# Nanobody recognition of ectoine dioxygenase

The target is ectoine dioxygenase from Pseudomonadota.

Target sequence: MDAISTAVAAFERDGYYIARSLFSTEEVSALVELIDRSLSPALAPVEFEADVHYPGAPSSKSAPGGSTPRRLLHAFGRDSLFQQVGRHPQIVATLKALMNTDAVRLSQNHHNCVMTKHPGFSSVTSWHQDIRYWRFDRRELVSTWLALGPENAHNGGLLVIPGSHTLDFEPGQFDAALFLRTDLPANEALLAKVVSVDLKAGDMLFFHSRTLHAAGQNDSSVIKRSLVYTYRADDNQPIPETRSAVYEDIPVS

Starting nanobody, numbered sequentially along the chain: EVQLQASGGGFVQPGGSLRLSCAASGSLRMLVVVGWFRQAPGKEREFVSAIILDEDDTSYYADSVKGRFTISRDNSKNTVYLQMNSLRAEDTATYYCAPLDPDYGPGSSGYWGQGTQVTVSS

A model of the two together, with the target as the first chain:
Amino acid sequence: MDAISTAVAAFERDGYYIARSLFSTEEVSALVELIDRSLSPALAPVEFEADVHYPGAPSSKSAPGGSTPRRLLHAFGRDSLFQQVGRHPQIVATLKALMNTDAVRLSQNHHNCVMTKHPGFSSVTSWHQDIRYWRFDRRELVSTWLALGPENAHNGGLLVIPGSHTLDFEPGQFDAALFLRTDLPANEALLAKVVSVDLKAGDMLFFHSRTLHAAGQNDSSVIKRSLVYTYRADDNQPIPETRSAVYEDIPVS
Amino acid sequence: EVQLQASGGGFVQPGGSLRLSCAASGSLRMLVVVGWFRQAPGKEREFVSAIILDEDDTSYYADSVKGRFTISRDNSKNTVYLQMNSLRAEDTATYYCAPLDPDYGPGSSGYWGQGTQVTVSS
């Protein structure tokens, strides 16, 4: 079974797939250097940990750690190196197969960011499905998560629930912020299936917009950096006048 | 950034009704979830109701208001409403509306606006 067929089988079963060692040490180093120049000083547009008020986040920009970046926004437009990742031929070939399409577009409105988790001041991102915040004709979008260093449960790497992309939920299973309620007996069986997505620098996670995922704090001593894009089939249009339709999406195939 | 401004508060007798408005500075279609919160003097701000701005307008209510309050929206006016019926003295508070999505948590600095006072007394 070739790499594409393996990816399709894993993605259909689990709602995610990991392409190991997709980027070389040299490519990762170049991305890290670029990102670090954009973190000190933090080059706008930037979301700070204090902006989101998630568990563990600094209470305000004036509190200790209040200027800690959480995301470097609009990554695709920042540098040709970020664009090269977004248009990577092997990534695009994989995405075509995962979405069963000849035409793929990169969303500028969702993800399109470098996510960072800083030791000491990182926040918890609770269990959610990305699609619940997005407005498209169909709910089959794929996000790519490029690890630029090790990622695991200790440093705030992703946790996922395999197969959750196929499930339907009652509204009461989520809270008003659209996070899965962890206090409900109805959700216990789901939470028992949690898996840590362990990645090395240069690995890429592909995950379905319906896949339940979460992330803890970074309890290590080293900043965690990830480049994150979201993609759609060309015919899976964003709903007009919604946040999904603000910036025009980029054809990548 | 879309800002939300609550209005429509006032004085009302127990058992009365009042409708609050949450006006957006831009299109409601740019938002994912709008929530209503309230804060009585000396108490913590508490969740009241929320509406998911999708085709179904899925709505959430705190147990204390379920069956008495109804959240709704009118896209043509870029406004979310909170219809409050069968009001009780314990509903007296300043009411706030705010967006609730992964880019904005409840209680973000500056997201709460001025609020609108609801006073329920005989």
């Amino acid at each position: 079974m070739d790499a594409i067929s393996t990816a399709v089988a894993a993605f259909e079963r689990d709602g995610y797939y990991i392409a190991r060692s997709l980027f070389s040490t040299e490519e990762v180093s170049a991305l890290v250097e670029l990102i670090d120049r954009s973190l000190s000083p933090a080059l706008a547009p930037v979301e700070f940990e204090a902006d989101v008020h998630y568990p563990g986040a600094p209470s305000s920009k004036s509190a200790p750690g209040g200027s800690t970046p959480r995301r470097l926004l609009h990554a695709f437009g920042r540098d040709s190196l970020f664009q090269q990742v977004g248009r990577h031929p092997q990534i695009v070939a994989t995405l075509k197969a995962l979405m069963n399409t000849d035409a793929v577009r990169l969303s500028q409105n969702h993800h399109n960011c470098v996510m960072t988790k800083h030791p000491g001041f990182s926040s918890v991102t609770s269990w959610h499905q990305d699609i619940r915040y997005w407005r498209f004709d169909r709910r089959e979008l794929v996000s790519t998560w490029l690890a630029l260093g090790p990622e695991n449960a200790h440093n705030g790497g992703l946790l996922v629930i395999p197969g959750s992309h196929t499930l339907d939920f009652e509204p009461g299973q989520f809270d008003a912020a659209l996070f899965l309620r962890t206090d409900l007996p109805a959700n216990e069986a789901l939470l028992a299936k949690v898996v840590s997505v362990d990645l090395k620098a240069g690995d890429m996670l592909f995950f379905h917009s319906r896949t339940l995922h979460a992330a803890g704090q970074n309890d290590s001593s080293v900043i965690k950096r990830s480049l994150v894009y979201t993609y759609r089939a060309d015919d899976n249009q964003p709903i007009p006048e919604t946040r999904s339709a603000v910036y025009e999406d980029i054809p990548v195939s | 950034e879309v800002q939300l401004q609550a209005s429509g508060g006032g004085f009302v007798q127990p058992g009365g009704s009042l409708r609050l408005s949450c006006a957006a500075s831009g299109s409601l279609r740019m938002l994912v979830v709008v929530g209503w919160f309230r804060q009585a003097p000396g108490k913590e701000r508490e969740f009241v109701s929320a509406i998911i701005l999708d085709e179904d307008d899925t709505s959430y209510y705190a147990d204390s208001v379920k069956g008495r309050f109804t959240i709704s929206r009118d896209n043509s006016k870029n406004t979310v409403y909170l219809q409050m019926n069968s009001l009780r003295a314990e509903d007296t508070a300043t009411y706030y509306c705010a967006p609730l999505d992964p880019d904005y948590g409840p209680g973000s600095s500056g997201y709460w606006g001025q609020g609108t006072q609801v006073t329920v007394s005989s």

All structures and mutational effects described here come from computation, not from experiment.

## CDR2 and CDR1 at the target surface

The first design combines I52L with S108R and is predicted to be neutral. In the binder's CDR2, leucine rests against target Leu178 just as isoleucine does, a conservative exchange of aliphatic side chains. In CDR3, Ser108 only grazes target His53, and arginine finds no lasting partner. The parent sequence, meaning the best design so far, is kept.

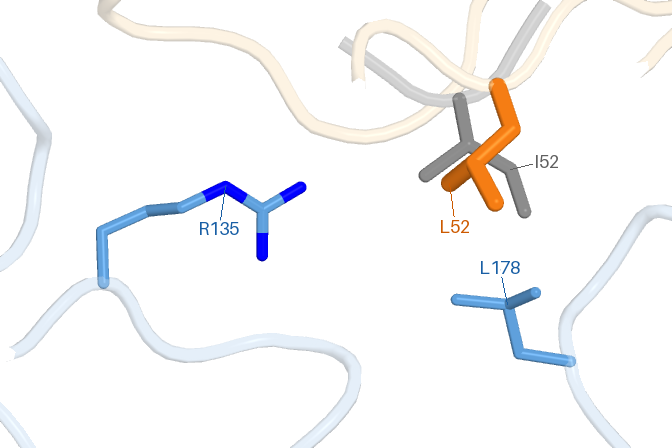
I52L beside target Arg135 and Leu178, with the old side chain gray, the new one orange and target residues blue. Throughout, dashed lines are the polar contacts of just the one model drawn; the text follows the consensus of the predictions, so the two can differ.

The CDR1 mutation V32M gives a poorer predicted binder and is discarded. Binder Val32 lies against target Tyr133; methionine keeps that contact and also reaches target Arg135. The extra reach brings no reward, which suggests that a compact side chain fits here better than a long, flexible one.

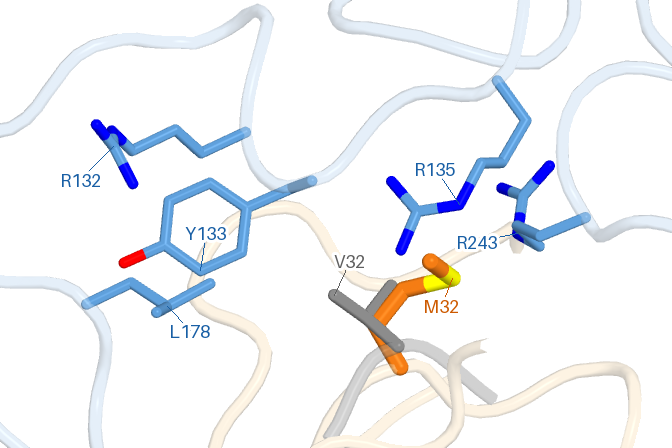
V32M among target Arg132, Tyr133, Arg135, Leu178 and Arg243.

Together, M30R and D103K leave predicted binding about the same and are not retained. Binder Met30 lies across target Thr242, Arg243 and Val246. Arginine gives up the Arg243 contact but forms a backbone-to-backbone hydrogen bond with target Glu241. Binder Lys103 loses the aspartate's salt bridge to target Arg71, while relieving a like-charge approach to target Glu47. Elsewhere, binder Arg29 loses its salt bridge to Glu241, and binder Tyr60 gains a hydrogen bond to the backbone of target Phe174. These changes plausibly cancel.

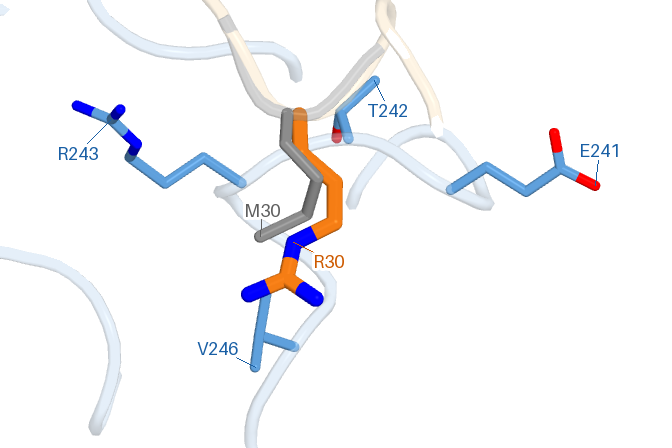
M30R with target Glu241, Thr242, Arg243 and Val246.

## The CDR3 edge and the Leu178 patch

Pairing P106V with G107T is predicted to be neutral, so the parent sequence stands. Binder Pro106 brushes target His53, and Gly107 has no stable partner. Their replacements only skim target Val52 and Asp51, respectively, apparently burying too little surface to matter.

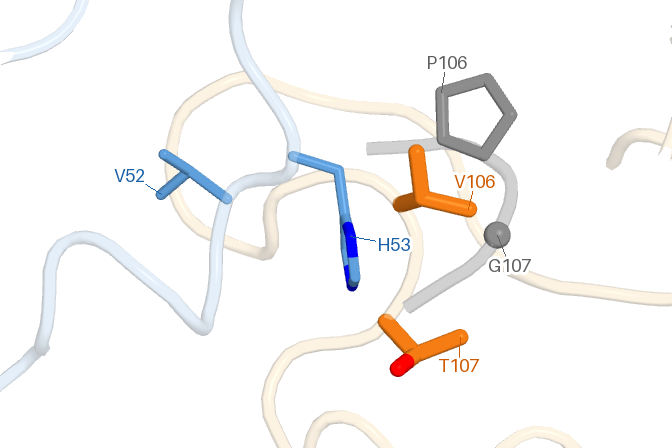
P106V and G107T near target Val52 and His53.

The combination of I52E and P106G is predicted to be beneficial and becomes the parent sequence. Binder Glu52 preserves the contact with target Leu178, while its carboxylate adds a salt bridge to target Arg132. Binder Gly106 surrenders proline's faint contact with target His53 and probably loosens the loop. The charge pair is an attractive explanation, but neither mutation is tested alone.

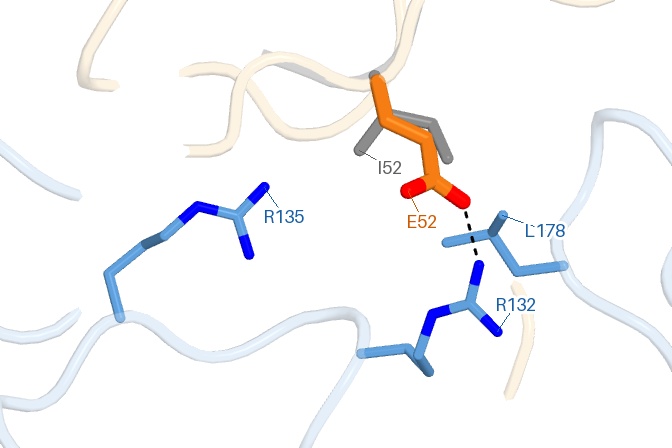
I52E with target Arg132, Arg135 and Leu178.

A design carrying V33I and E52P shows neither a predicted gain nor a loss and is set aside. Binder Ile33 keeps valine's contact with target Leu178 and extends to target Ala177. Binder Pro52 also touches Leu178 but cannot pair with target Arg132. Either the added packing compensates, or the salt bridge contributes little.

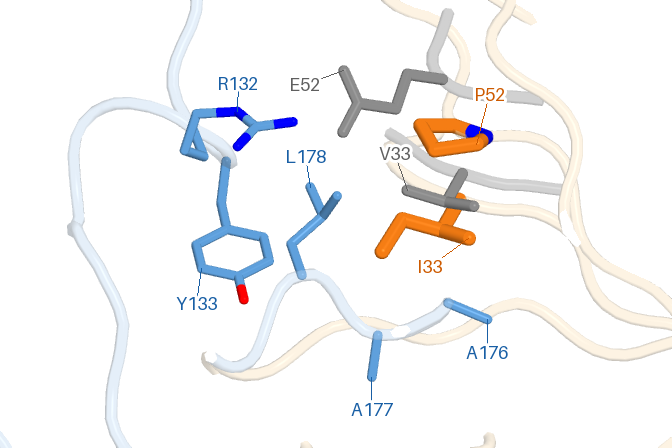
V33I and E52P with target Arg132, Tyr133, Ala176, Ala177 and Leu178.

## Along the CDR3 loop

Introducing P102G and Y104L yields a better predicted binder, and both mutations are carried forward. Binder Pro102 sits against target Tyr133, whereas glycine makes a backbone hydrogen bond to target Tyr54, a bond also seen with proline in the starting design. Position 104 stays peripheral, trading a light touch on target Arg71 for one on target Arg243, and binder Val32 gains packing against Arg243. A more flexible, less bulky loop may settle more easily, although the two contributions cannot be separated.

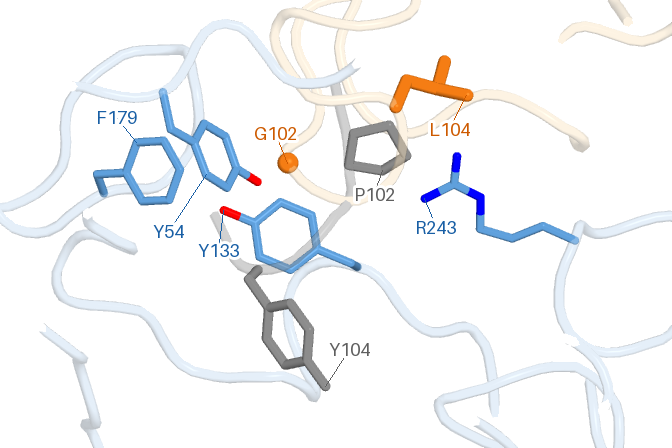
P102G and Y104L with target Tyr54, Tyr133, Phe179 and Arg243, the old binder superimposed on the new pose.

On its own, S109N is predicted to be neutral and is not adopted. Binder Ser109 makes glancing contact with target His53, and asparagine does the same with target Asp51. Neither small polar side chain appears to engage the surface much.

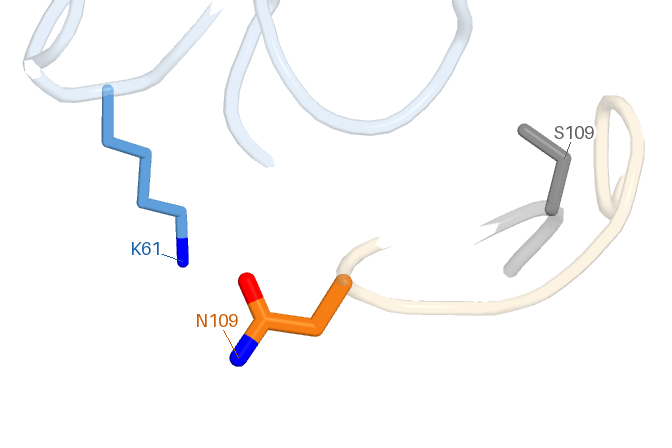
S109N with target Lys61, the old binder superimposed on the new pose.

The mutations D103F and G106L produce no clear predicted change, and the parent sequence is kept. Binder Asp103 by now forms a salt bridge with target Arg243. Phenylalanine replaces this with packing against target Ala177 and a backbone hydrogen bond to target Tyr54, seemingly an even exchange. Binder Leu106 finds no consistent contact, where glycine skims target Asp51 and Val52.

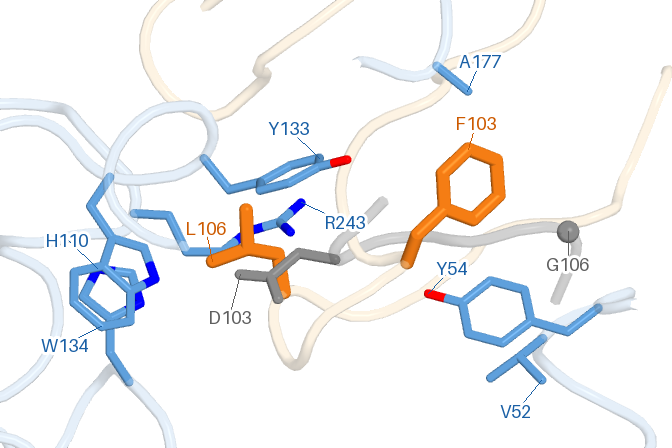
D103F and G106L amid target residues including Val52, Tyr54, Ala177 and Arg243.

## CDR1 and the surface around Tyr133

Combining M30K with V32F causes a large predicted loss, and the design is dropped. In the parent sequence, Met30 covers target Thr242, Arg243 and Val246, while Val32 meets target Tyr133 and Arg243. The mutant cannot be placed reliably on the target, so there are no new contacts to interpret. A positive charge near Arg243 and a bulky ring at position 32 are both possible causes.

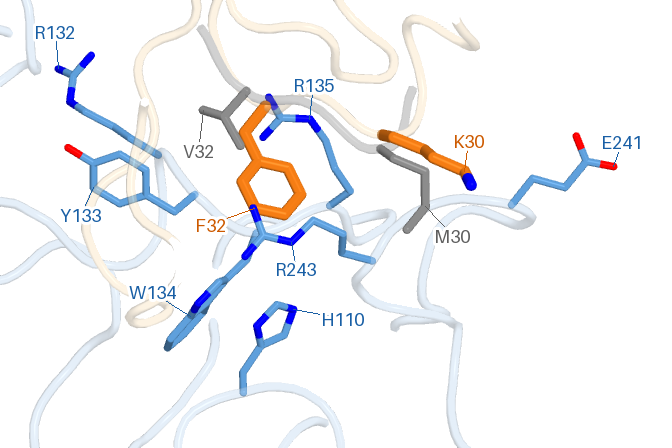
M30K and V32F amid target residues including Tyr133, Arg135, Glu241 and Arg243.

The single mutation V32R is predicted to be deleterious, so valine stays. Arginine retains the contact with target Tyr133 and hydrogen-bonds to the backbone of target Arg132, but it leaves target Arg243 and lies against the like-charged target Arg135. Binder Thr58 also loses its packing with target Pro171. Repulsion may contribute, though the loss with uncharged methionine suggests that length is itself a problem.

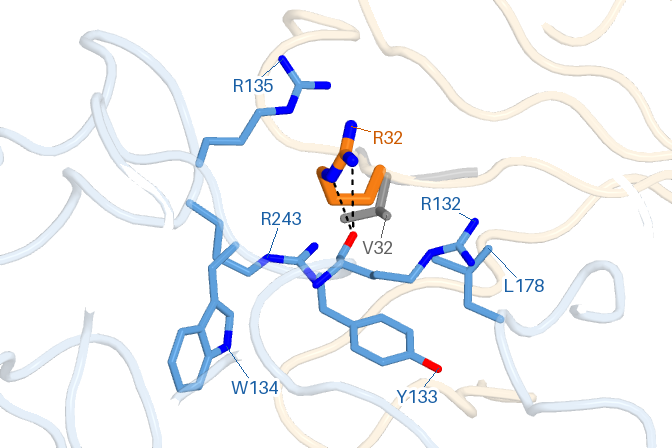
V32R with target Arg132, Tyr133, Trp134, Arg135, Leu178 and Arg243.

With V32P and D101S, the nanobody is a much poorer predicted binder, and neither mutation is kept. Binder Pro32 still meets target Tyr133 and gains a backbone hydrogen bond to target Arg135, but binder Leu53 loses its own bond to that residue. Target Arg243 loses both the packing of Val32 and its salt bridge with binder Asp101. A backbone hydrogen bond from Ser101 to target Tyr54 and new packing of binder Ala50 against target Ala176 do not compensate. Proline may strain CDR1, or the looser hold on Arg243 may be responsible.

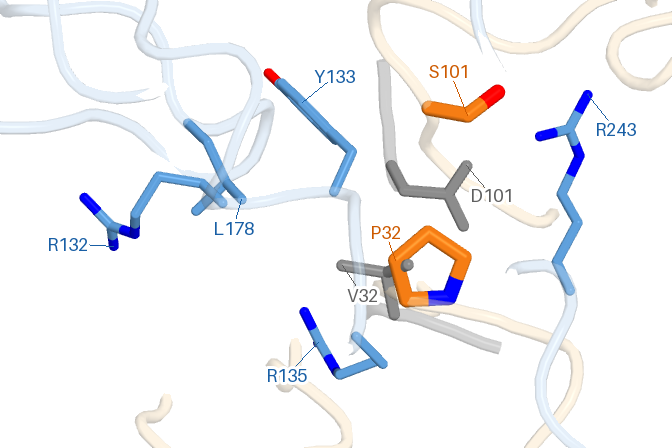
V32P and D101S with target Arg132, Tyr133, Arg135, Leu178 and Arg243.

## CDR3 and the neighbouring target loops

The mutation S109Y brings a predicted gain and enters the parent sequence. Where serine merely grazes target His53, tyrosine lies against target Ala176 and Ala177 and hydrogen-bonds to the Ala176 backbone. Small alanine side chains plausibly leave room for a ring and expose the main chain to its hydroxyl, a reach that asparagine lacks. Binder Leu100 gains packing with target Tyr133 and Ala177, and binder Ser108 bonds to the backbone of target Val52. The benefit comes even though target Arg243 loses its contact with binder Val32 and its salt bridge with binder Asp101, so neither interaction seems indispensable.

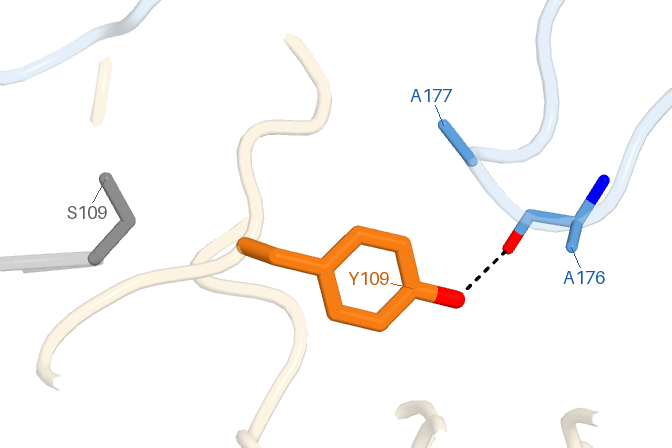
S109Y with target Ala176 and Ala177, the old binder superimposed on the new pose.

Adding D103Q and S108I is predicted to be deleterious, and the parent sequence is retained. Binder Asp103 has a salt bridge to target Arg243 and a backbone hydrogen bond to target Arg71; glutamine instead bonds to target Asp130 and rests against target Tyr133. Binder Ile108, lacking a hydroxyl, loses the hydrogen bond to target Val52 and only brushes that residue and its neighbour His53. The nanobody shifts, Leu100 loses its packing with target Tyr133 and Ala177, and Tyr109 loses its bond to target Ala176. Both positions accepted other mutations in earlier pairs, so they may matter more once Tyr109 is present.

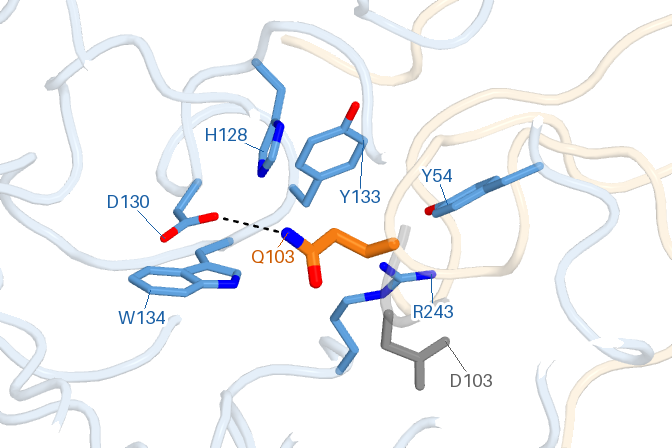
D103Q amid target residues including Asp130, Tyr133 and Arg243, the old binder superimposed on the new pose.

## The interface as a whole

The best design carries I52E, P102G, Y104L, P106G and S109Y. It is a far better predicted binder than the starting nanobody, and its interface is modelled with confidence.

Final sequence: EVQLQASGGGFVQPGGSLRLSCAASGSLRMLVVVGWFRQAPGKEREFVSAIELDEDDTSYYADSVKGRFTISRDNSKNTVYLQMNSLRAEDTATYYCAPLDGDLGGGSYGYWGQGTQVTVSS

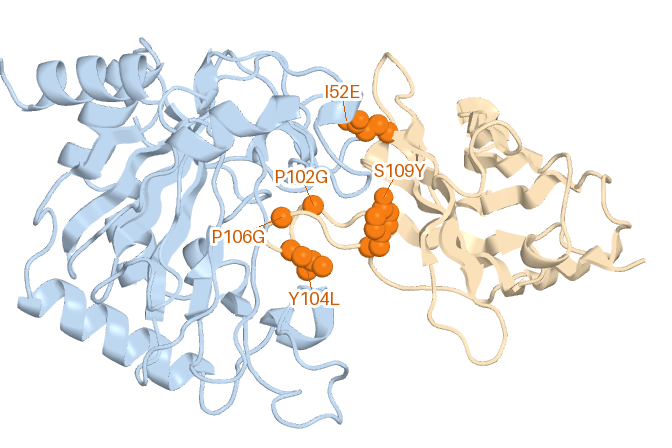
The final complex, with the target pale blue, the binder pale orange and side chains that differ from the start as orange spheres.

The predictions favor a binder that covers target Ala176, Ala177 and Leu178 with nonpolar and aromatic side chains, here Val33, Phe47, Tyr60, Leu100 and Tyr109. Tyrosine at 109, offering both a ring and a hydrogen bond, is the only gain traced to a single mutation. In CDR1, the favored arrangement places compact Val32 against target Tyr133 and Met30 across target Thr242, Arg243 and Val246.

Complementary charges accompany this packing: binder Arg29, Glu52 and Asp103 pair with target Glu241, Arg132 and Arg243, respectively, although each pairing is lost in some design predicted to be neutral. The favored CDR3 has glycines at 102 and 106, Leu104 against target Glu47, backbone hydrogen bonds to target Tyr54, Arg70 and Arg71, and a small hydroxyl side chain at 108 for the backbone of target Val52.

The predictions disfavor long side chains at binder position 32 and, on the evidence of paired mutations only, phenylalanine or proline there. They also disfavor replacing Asp103 and Ser108 with glutamine and isoleucine once Tyr109 is in place, and show no benefit from simply enlarging the peripheral residues at 106 and 107.